An arginine juts from a helix of the endonuclease MutS2 from Hyphomicrobiales, a long, positively charged side chain on a surface otherwise rich in small residues. That helix, with the strand and loops beside it, was the site for a 76-residue minibinder.

The target sequence: MRTALRRGSRSVDASIDLHGMRQAEAHAALIGFLHRSRAAGHAVVLVVTGKGGGGGDPYAERGVLRRSVPHWLQLPELRPLVVGFEEAAHHHGGGGALYIRLRRR

The starting binder: SAETMVRIIEEKAKNPTEKRIDTMFDVLVALLYAAPDSEPFKRGLKLLEEVLKNGGKLSPIAERKYQRFLKEVANN

Co-folded model of the target and the binder:
Amino acid sequence: MRTALRRGSRSVDASIDLHGMRQAEAHAALIGFLHRSRAAGHAVVLVVTGKGGGGGDPYAERGVLRRSVPHWLQLPELRPLVVGFEEAAHHHGGGGALYIRLRRR
Amino acid sequence: SAETMVRIIEEKAKNPTEKRIDTMFDVLVALLYAAPDSEPFKRGLKLLEEVLKNGGKLSPIAERKYQRFLKEVANN
Repeated sequence: MRTALRRGSRSVDASIDLHGMRQAEAHAALIGFLHRSRAAGHAVVLVVTGKGGGGGDPYAERGVLRRSVPHWLQLPELRPLVVGFEEAAHHHGGGGALYIRLRRR
Repeated sequence: SAETMVRIIEEKAKNPTEKRIDTMFDVLVALLYAAPDSEPFKRGLKLLEEVLKNGGKLSPIAERKYQRFLKEVANN
């Protein structure tokens, strides 16, 4: 099997749904979620960003979070927590969620 | 910024559904790492505590993390 991601099935330790949030809110929520997940010893988490149309929120329709989350994960603030990440392309019909592998303590 | 983060917490407290309460907690954790012992952090913590006392609920996974978080805050 390629990775845990074949398992779009629920083997993630936790998830957060950011769709419909404005960028500042989503960024802050993501930071807190990753810190508390790492403190809890979670290894793989799912972040739902939406494909740019979920829920009818005008901000979600432009795919802003889908593009922003990968960028935020690579910034110094979050990069030390993250081993890697990849899109769950087939989970929502393409690009609506990310699996994130957290660096162990 | 710390002030931006506490404003998000304050907005969520106005209609504290489970998802919004989980968001308050996530942002409060971000505040702890960004500005420990700050006035915005203290305000955010107080608001989350009030929401929970008034019958608000965190999701089960967030609840366990919240109890661990409280122990960390109490220790320093």

Nothing here was measured at the bench: all structures and all effects on binding were computed by a model.

The binder's second helix lay along the site. Its Phe25 and Asp26 met that arginine, target Arg36, while its Val27, Val29, Ala30 and Tyr33 covered the target helix from Ala28 to His35, and its Lys19 reached target Asp17. The binder's first and fourth helices added contacts on either flank. Each round applied one or more substitutions to the current lead, the best design up to that point.

Round one tried I8L in the binder's first helix, where Ile8 rested against target Glu25. Predicted affinity fell sharply, and the model could no longer place the binder with confidence. Leucine is the same size as isoleucine but branches one carbon farther from the backbone, so shape may have mattered more here than hydrophobicity alone.

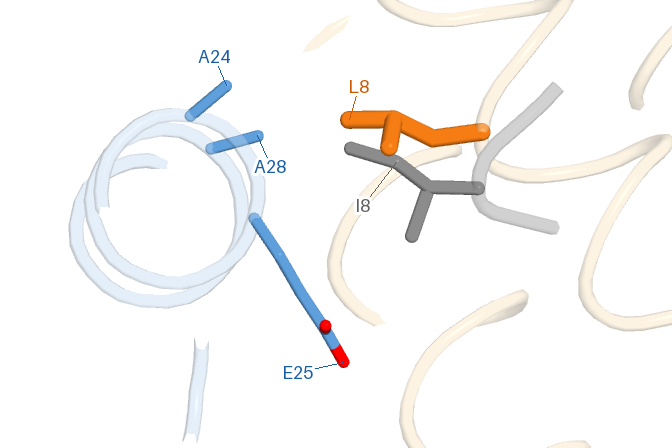
Binder I8L beside target Ala24, Glu25 and Ala28, with the old side chain in gray, the new one in orange and target residues in blue. Each close-up shows one of several predicted models, with close polar atoms joined by dashes; the description keeps to bonds found in a majority of the models.

Next came K19H, at the second-helix lysine that formed a salt bridge with target Asp17. The modelled interface deteriorated badly, leaving no reliable binding arrangement. Histidine is shorter, stiffer and mostly uncharged at neutral pH, and its ring probably could not follow the lysine's path to the target strand.

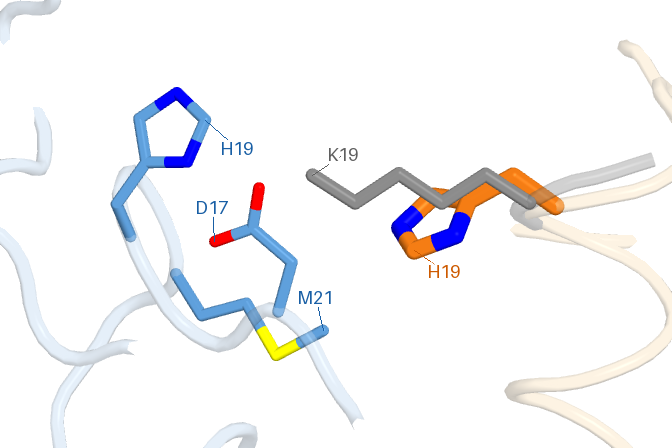
Binder K19H near target Asp17, His19 and Met21.

Round three combined D26R, A62Q and K65Y. Binder Asp26 had lain against target Ala29 and Phe33 and paired with Arg36. In the fourth helix, binder Ala62 only grazed that arginine, while Lys65 touched target Arg36 and Ala40 and hydrogen-bonded to Ser37. Predicted affinity was far lower, with no dependable complex to inspect. An arginine facing an arginine is a plausible culprit, though the three effects could not be separated.

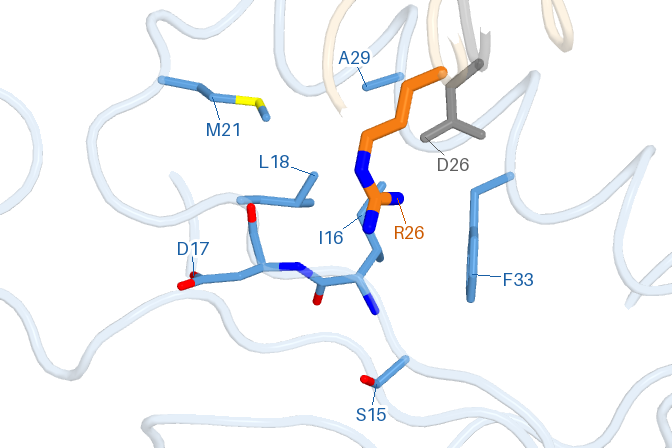
Binder D26R, overlaid on the earlier pose, among target residues including Asp17, Ala29 and Phe33.

In round four, I8L returned alongside F25W and Y33N, replacing binder residues that touched target Glu25, Arg36 and His35, respectively. The set was expected to reduce affinity greatly, and the binder's position became uncertain. I8L had done as much alone, so this showed only that its companions did not rescue it.

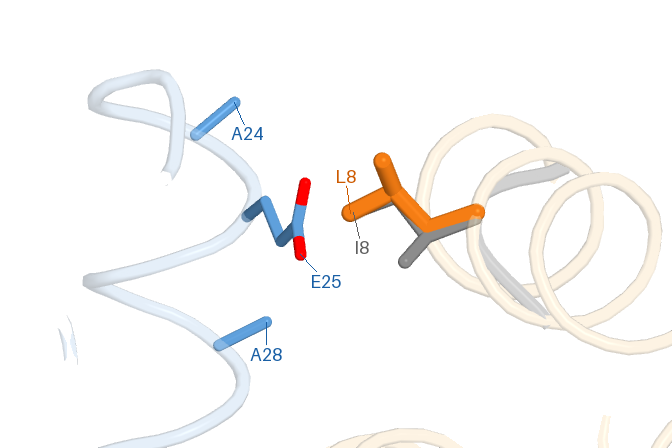
I8L from the triple variant, superimposed on the earlier pose beside target Ala24, Glu25 and Ala28.

Round five took the same binder isoleucine, the neighbour of target Glu25, and made I8P. Predicted affinity dropped steeply, and no convincing complex emerged. Proline lacks the backbone hydrogen that a helix needs for its internal bonding, so it likely distorted the first helix as well as changing the contact.

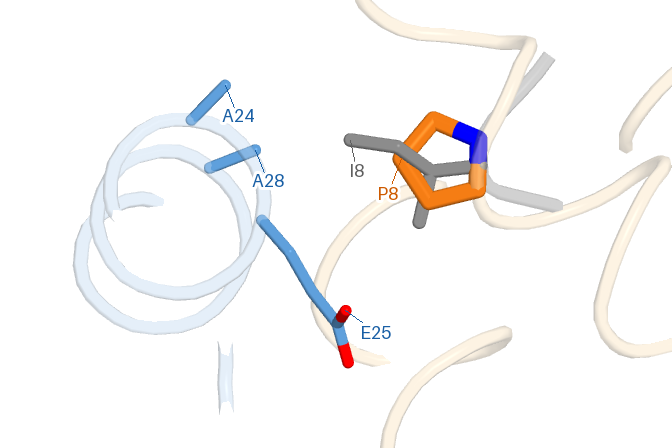
Binder I8P placed on the earlier pose, with target Ala24, Glu25 and Ala28.

D26I, in round six, put a hydrocarbon where the binder's aspartate had touched target Ala29 and Phe33 and formed a salt bridge with Arg36. The modelled interface deteriorated severely, to the point that its contacts could not be trusted. Removing the acid may have left target Arg36 uncompensated next to the binder's positive Lys65, and the branched side chain may also have fitted poorly.

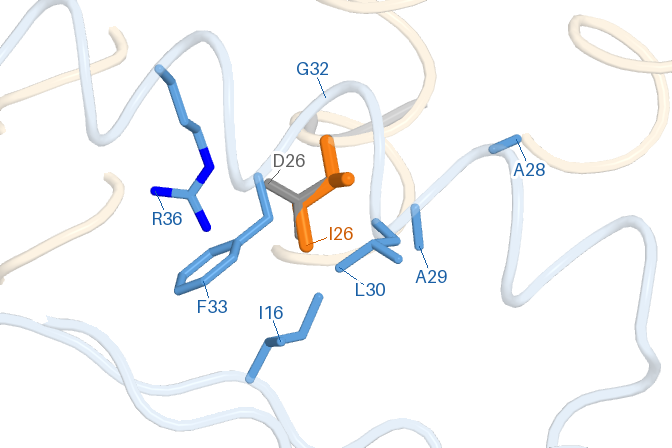
Binder D26I overlaid on the earlier pose, with target residues including Ala29, Phe33 and Arg36.

Round seven brought K12A, D37N and L47V. Binder Lys12 had formed a salt bridge with target Glu25, whereas Asp37, in a binder loop, and Leu47, in the third helix, had no lasting contact with the target. Predicted affinity rose, and the variant became the current lead.

None of the new side chains held a steady contact. Elsewhere, binder Ile8 gained target Ala24, and binder Lys19 found a hydrogen bond to the backbone of target His19. The binder may have settled a little differently, but no single substitution could be credited. The Lys12 salt bridge was evidently dispensable in this combination.

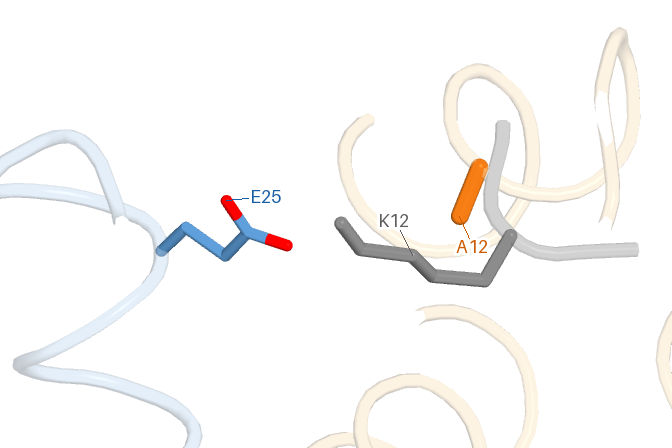
Binder K12A opposite target Glu25.

Round eight made three substitutions in the second helix: K19N, F25E and A30W. Binder Lys19 had bonded to the backbone of target His19, Phe25 had brushed target Arg36, and Ala30 had sat against target Ile31. Predicted affinity was much lower, and the model settled on no clear placement. Tryptophan in an alanine's space could have forced the helices apart, although either other change may have contributed.

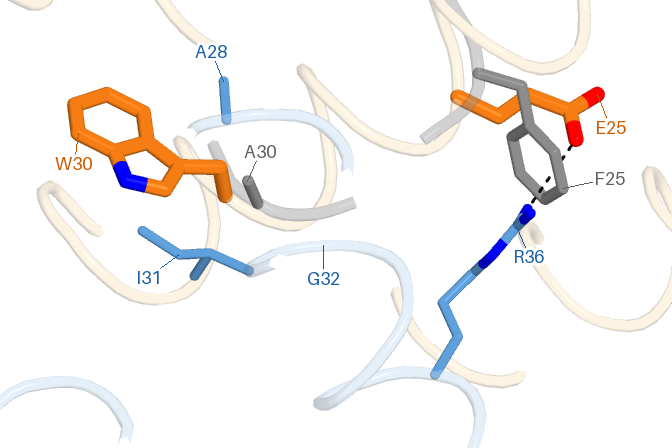
Binder A30W and F25E with target Ala28, Ile31, Gly32 and Arg36.

L32Y followed in round nine, at a second-helix leucine that made no persistent contact with the target. The modelled interface improved, and the substitution was carried forward. The tyrosine made no steady contact either, but binder Val27 now pressed against target Ala29, and binder Lys65 against target His42. The contacts did not really explain the gain; an indirect effect on the binder's own packing is one possibility.

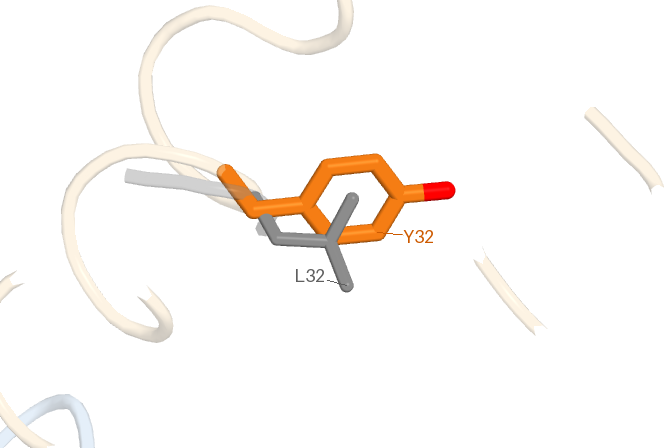
Binder L32Y, with no target residue near enough to be drawn.

Round ten tested K19F. In the current lead, this binder lysine lay along target Asp17 and hydrogen-bonded to the backbone of His19. Predicted affinity fell a long way, and no trustworthy pose remained. Phenylalanine's side chain cannot donate a hydrogen bond, and together with the histidine result this suggested that rings suited the position poorly.

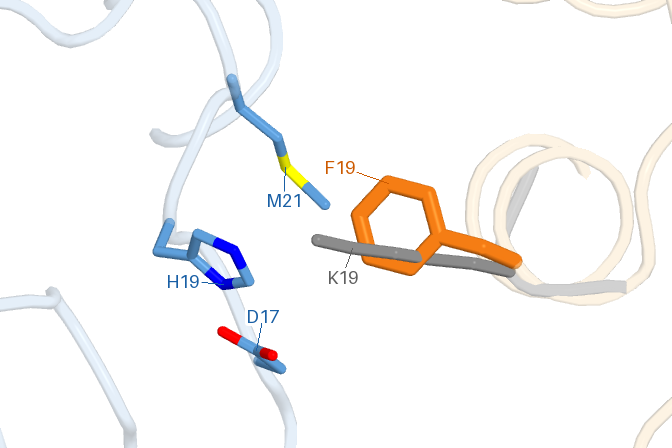
Binder K19F superimposed on the earlier pose near target Asp17, His19 and Met21.

K19S, V29Q and A30Q made up round eleven. Besides the lysine's hold on target Asp17 and His19, these involved binder Val29, which covered target Gly32 and Arg36, and binder Ala30, next to target Ile31. The combination was expected to reduce affinity drastically, and the binder could not be docked with any certainty. Two long, polar glutamines may have crowded the seam between the helices, and serine was probably too short to stand in for lysine.

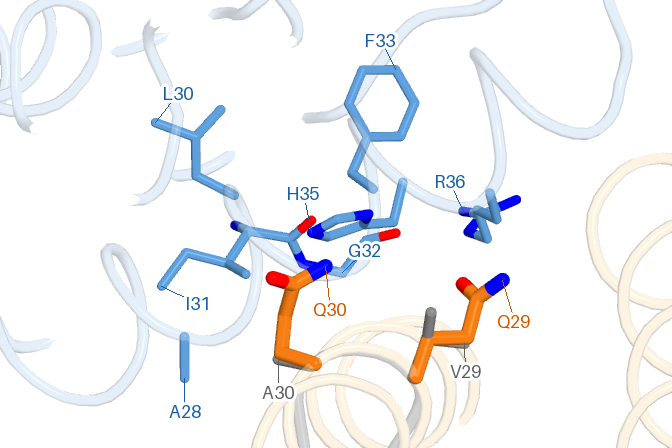
Binder A30Q and V29Q on the earlier pose, facing target residues including Ile31, Gly32 and Arg36.

Round twelve introduced K19Y, F25W and V29H. Binder Lys19 had met target Asp17 and His19, binder Phe25 and Val29 both leaned on target Arg36, and the valine also touched target Gly32. Predicted affinity came out far lower. The binder adopted a different pose, with its Tyr19 against target Ala24, Glu25 and Ala28, its His29 against Arg36, and its Trp25 without a stable partner. Together, the three larger side chains apparently did not fit the original arrangement.

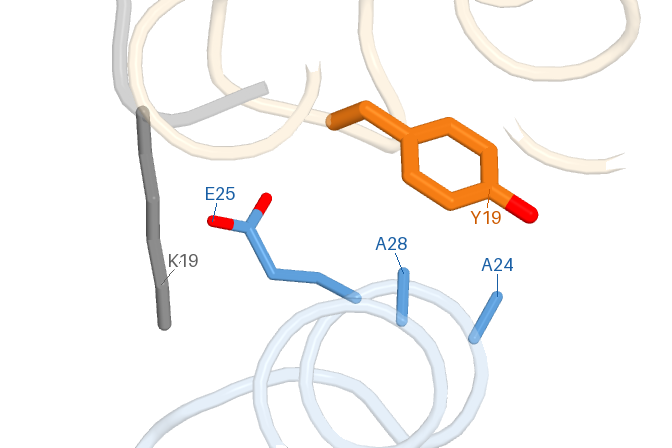
Binder K19Y beside target Ala24, Glu25 and Ala28, with the old binder laid onto the new pose.

Round thirteen reversed a charge in the fourth helix with K65D. Binder Lys65 had touched and hydrogen-bonded to target His42, while also lying against the similarly charged Arg36. Predicted affinity rose sharply, making this the current lead.

The new Asp65 formed a salt bridge with target Arg36 and kept a hydrogen bond to His42. Binder Ile61 picked up target Ala14, while binder Ile8 let go of Ala24. Most likely, one substitution did two jobs, removing a repulsion and putting an attraction in its place.

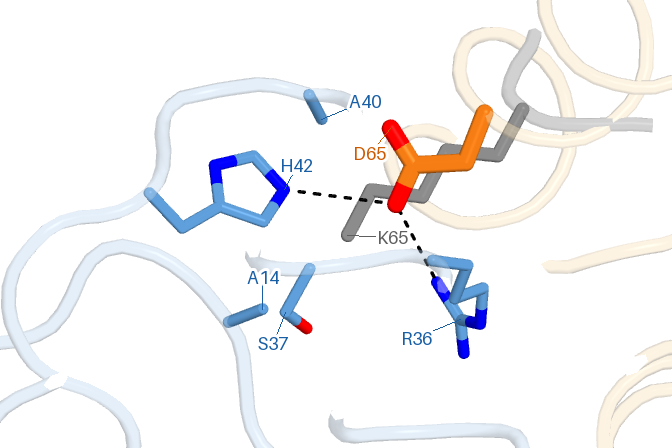
Binder K65D with target Ala14, Arg36, Ser37, Ala40 and His42.

Round fourteen grouped I8V, D26H and R68Y. Binder Ile8 had touched target Glu25, Asp26 had engaged target Ala29, Phe33 and Arg36, and the fourth helix's Arg68 had rested on target Ala40. The modelled interface deteriorated, so the current lead stood.

Binder Val8 kept the contact with Glu25, His26 added target Ile16 but lost the salt bridge, and Tyr68 only skimmed target Arg36. Binder Glu72 paired with that arginine, while Asp65 lost both its salt bridge and its hydrogen bond. Disruption of this polar network may explain the decline, though it could not be pinned on one substitution.

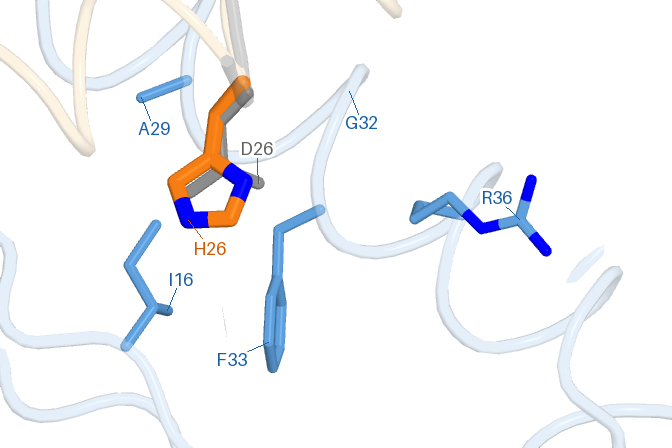
Binder D26H among target Ile16, Ala29, Gly32, Phe33 and Arg36.

Y33H, in round fifteen, exchanged the second-helix ring that lay against target His35. Predicted affinity was about the same, and the current lead kept its tyrosine. The histidine preserved the contact, although binder Asp65 lost its hydrogen bond to target His42. A smaller ring seemed sufficient here.

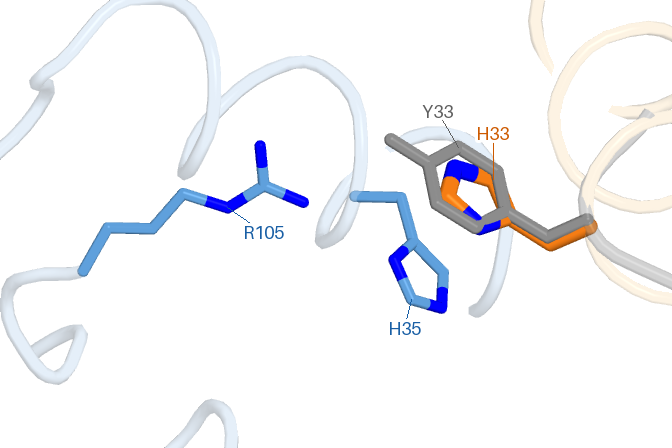
Binder Y33H with target His35 and Arg105.

Round sixteen applied R68M to the binder arginine resting on target Ala40. The modelled interface neither improved nor deteriorated appreciably, and the substitution was not adopted. Methionine touched the same alanine, suggesting that this contact relied on a long side chain more than on a charge.

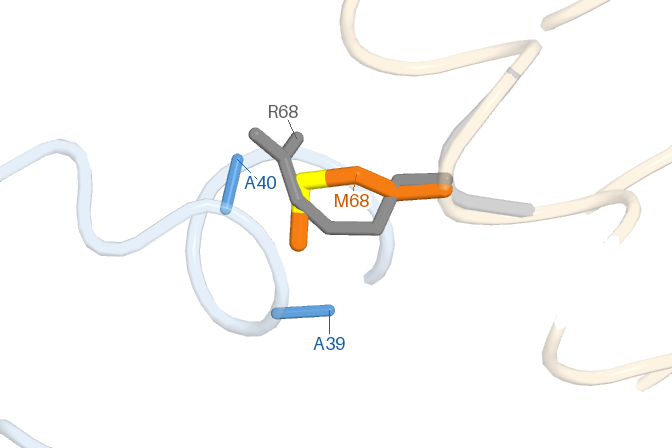
Binder R68M next to target Ala39 and Ala40.

In round seventeen the substitution was K19Q. By then, binder Lys19 lay against target Asp17, formed a salt bridge with it, and hydrogen-bonded to the backbones of both Asp17 and His19. Predicted affinity held roughly level, and the lysine stayed. Glutamine retained just the backbone bond to Asp17. A long, flexible hydrogen-bond donor thus appeared adequate without a charge, although the binder's Asp65, absent when the rings were tried, may have made the design more forgiving.

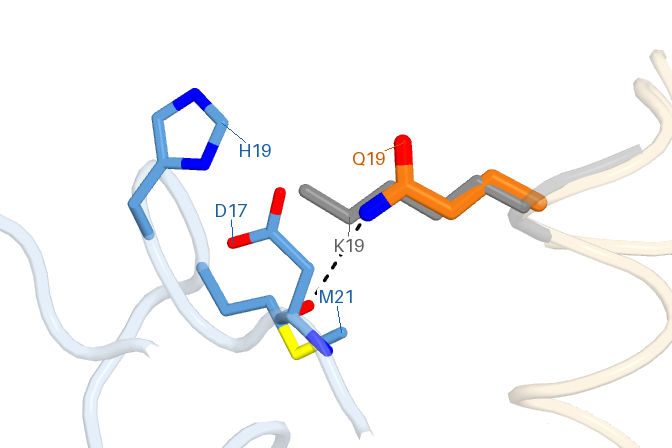
Binder K19Q alongside target Asp17, His19 and Met21.

Round eighteen tried D26A, trimming the binder aspartate that touched target Ala29 and Phe33 and paired with Arg36. It was expected to leave affinity essentially unchanged, and the current lead remained in place. Alanine still touched target Ala29. Binder Asp65 lost its grip on Arg36, but binder Asp22 took up the arginine through a salt bridge and a backbone hydrogen bond, and binder Arg68 gained target Ala39. A nearby acid could apparently substitute. The contrast with D26I may reflect alanine's smaller size, or the intervening changes, including the removal of Lys65.

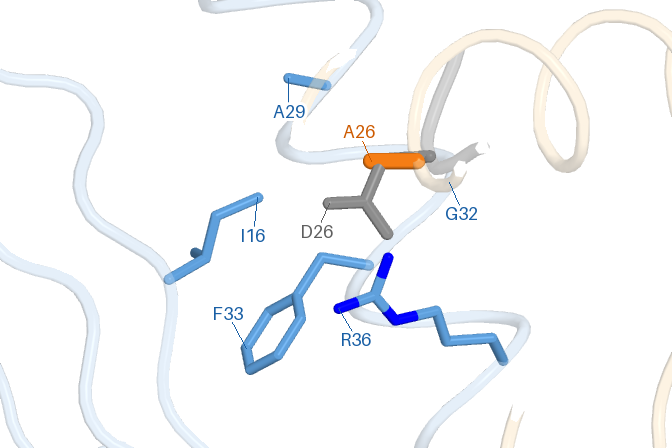
Binder D26A facing target Ile16, Ala29, Gly32, Phe33 and Arg36.

The best design overall was therefore the one from round thirteen, carrying K12A, L32Y, D37N, L47V and K65D. Its interface was modelled with confidence, and its predicted affinity was far higher than that of the starting binder.

The final sequence: SAETMVRIIEEAAKNPTEKRIDTMFDVLVALYYAAPNSEPFKRGLKVLEEVLKNGGKLSPIAERDYQRFLKEVANN

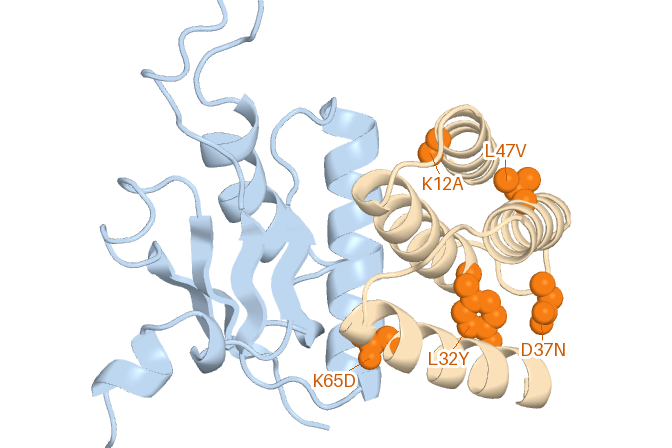
The whole final complex, with the target in pale blue, the binder in pale orange and side chains that differ from the start as orange spheres.

For this target, the predictions favored above all an acidic setting for Arg36. Aspartate at binder position 65 gave the clearest gain and also reached target His42. Binder Asp26 supplied another partner for the arginine; alanine was tolerated there when a neighbouring acid stepped in, but every variant with a bulkier residue fared worse.

Along the target helix, the predictions favored keeping binder Phe25 and the compact, nonpolar Val27, Val29 and Ala30, with the caveat that Val27 was never varied and the others changed only in groups. At the edges, they favored isoleucine at binder position 8, near target Glu25, and a flexible donor such as lysine or glutamine at position 19, reaching the target backbone at Asp17. Binder position 33 accepted either tyrosine or histidine, and position 68 either arginine or methionine. The choices to avoid, by these predictions, were leucine or proline at binder position 8, rings at 19, added bulk where the helices meet, and a positive charge pressed against the target's Arg36.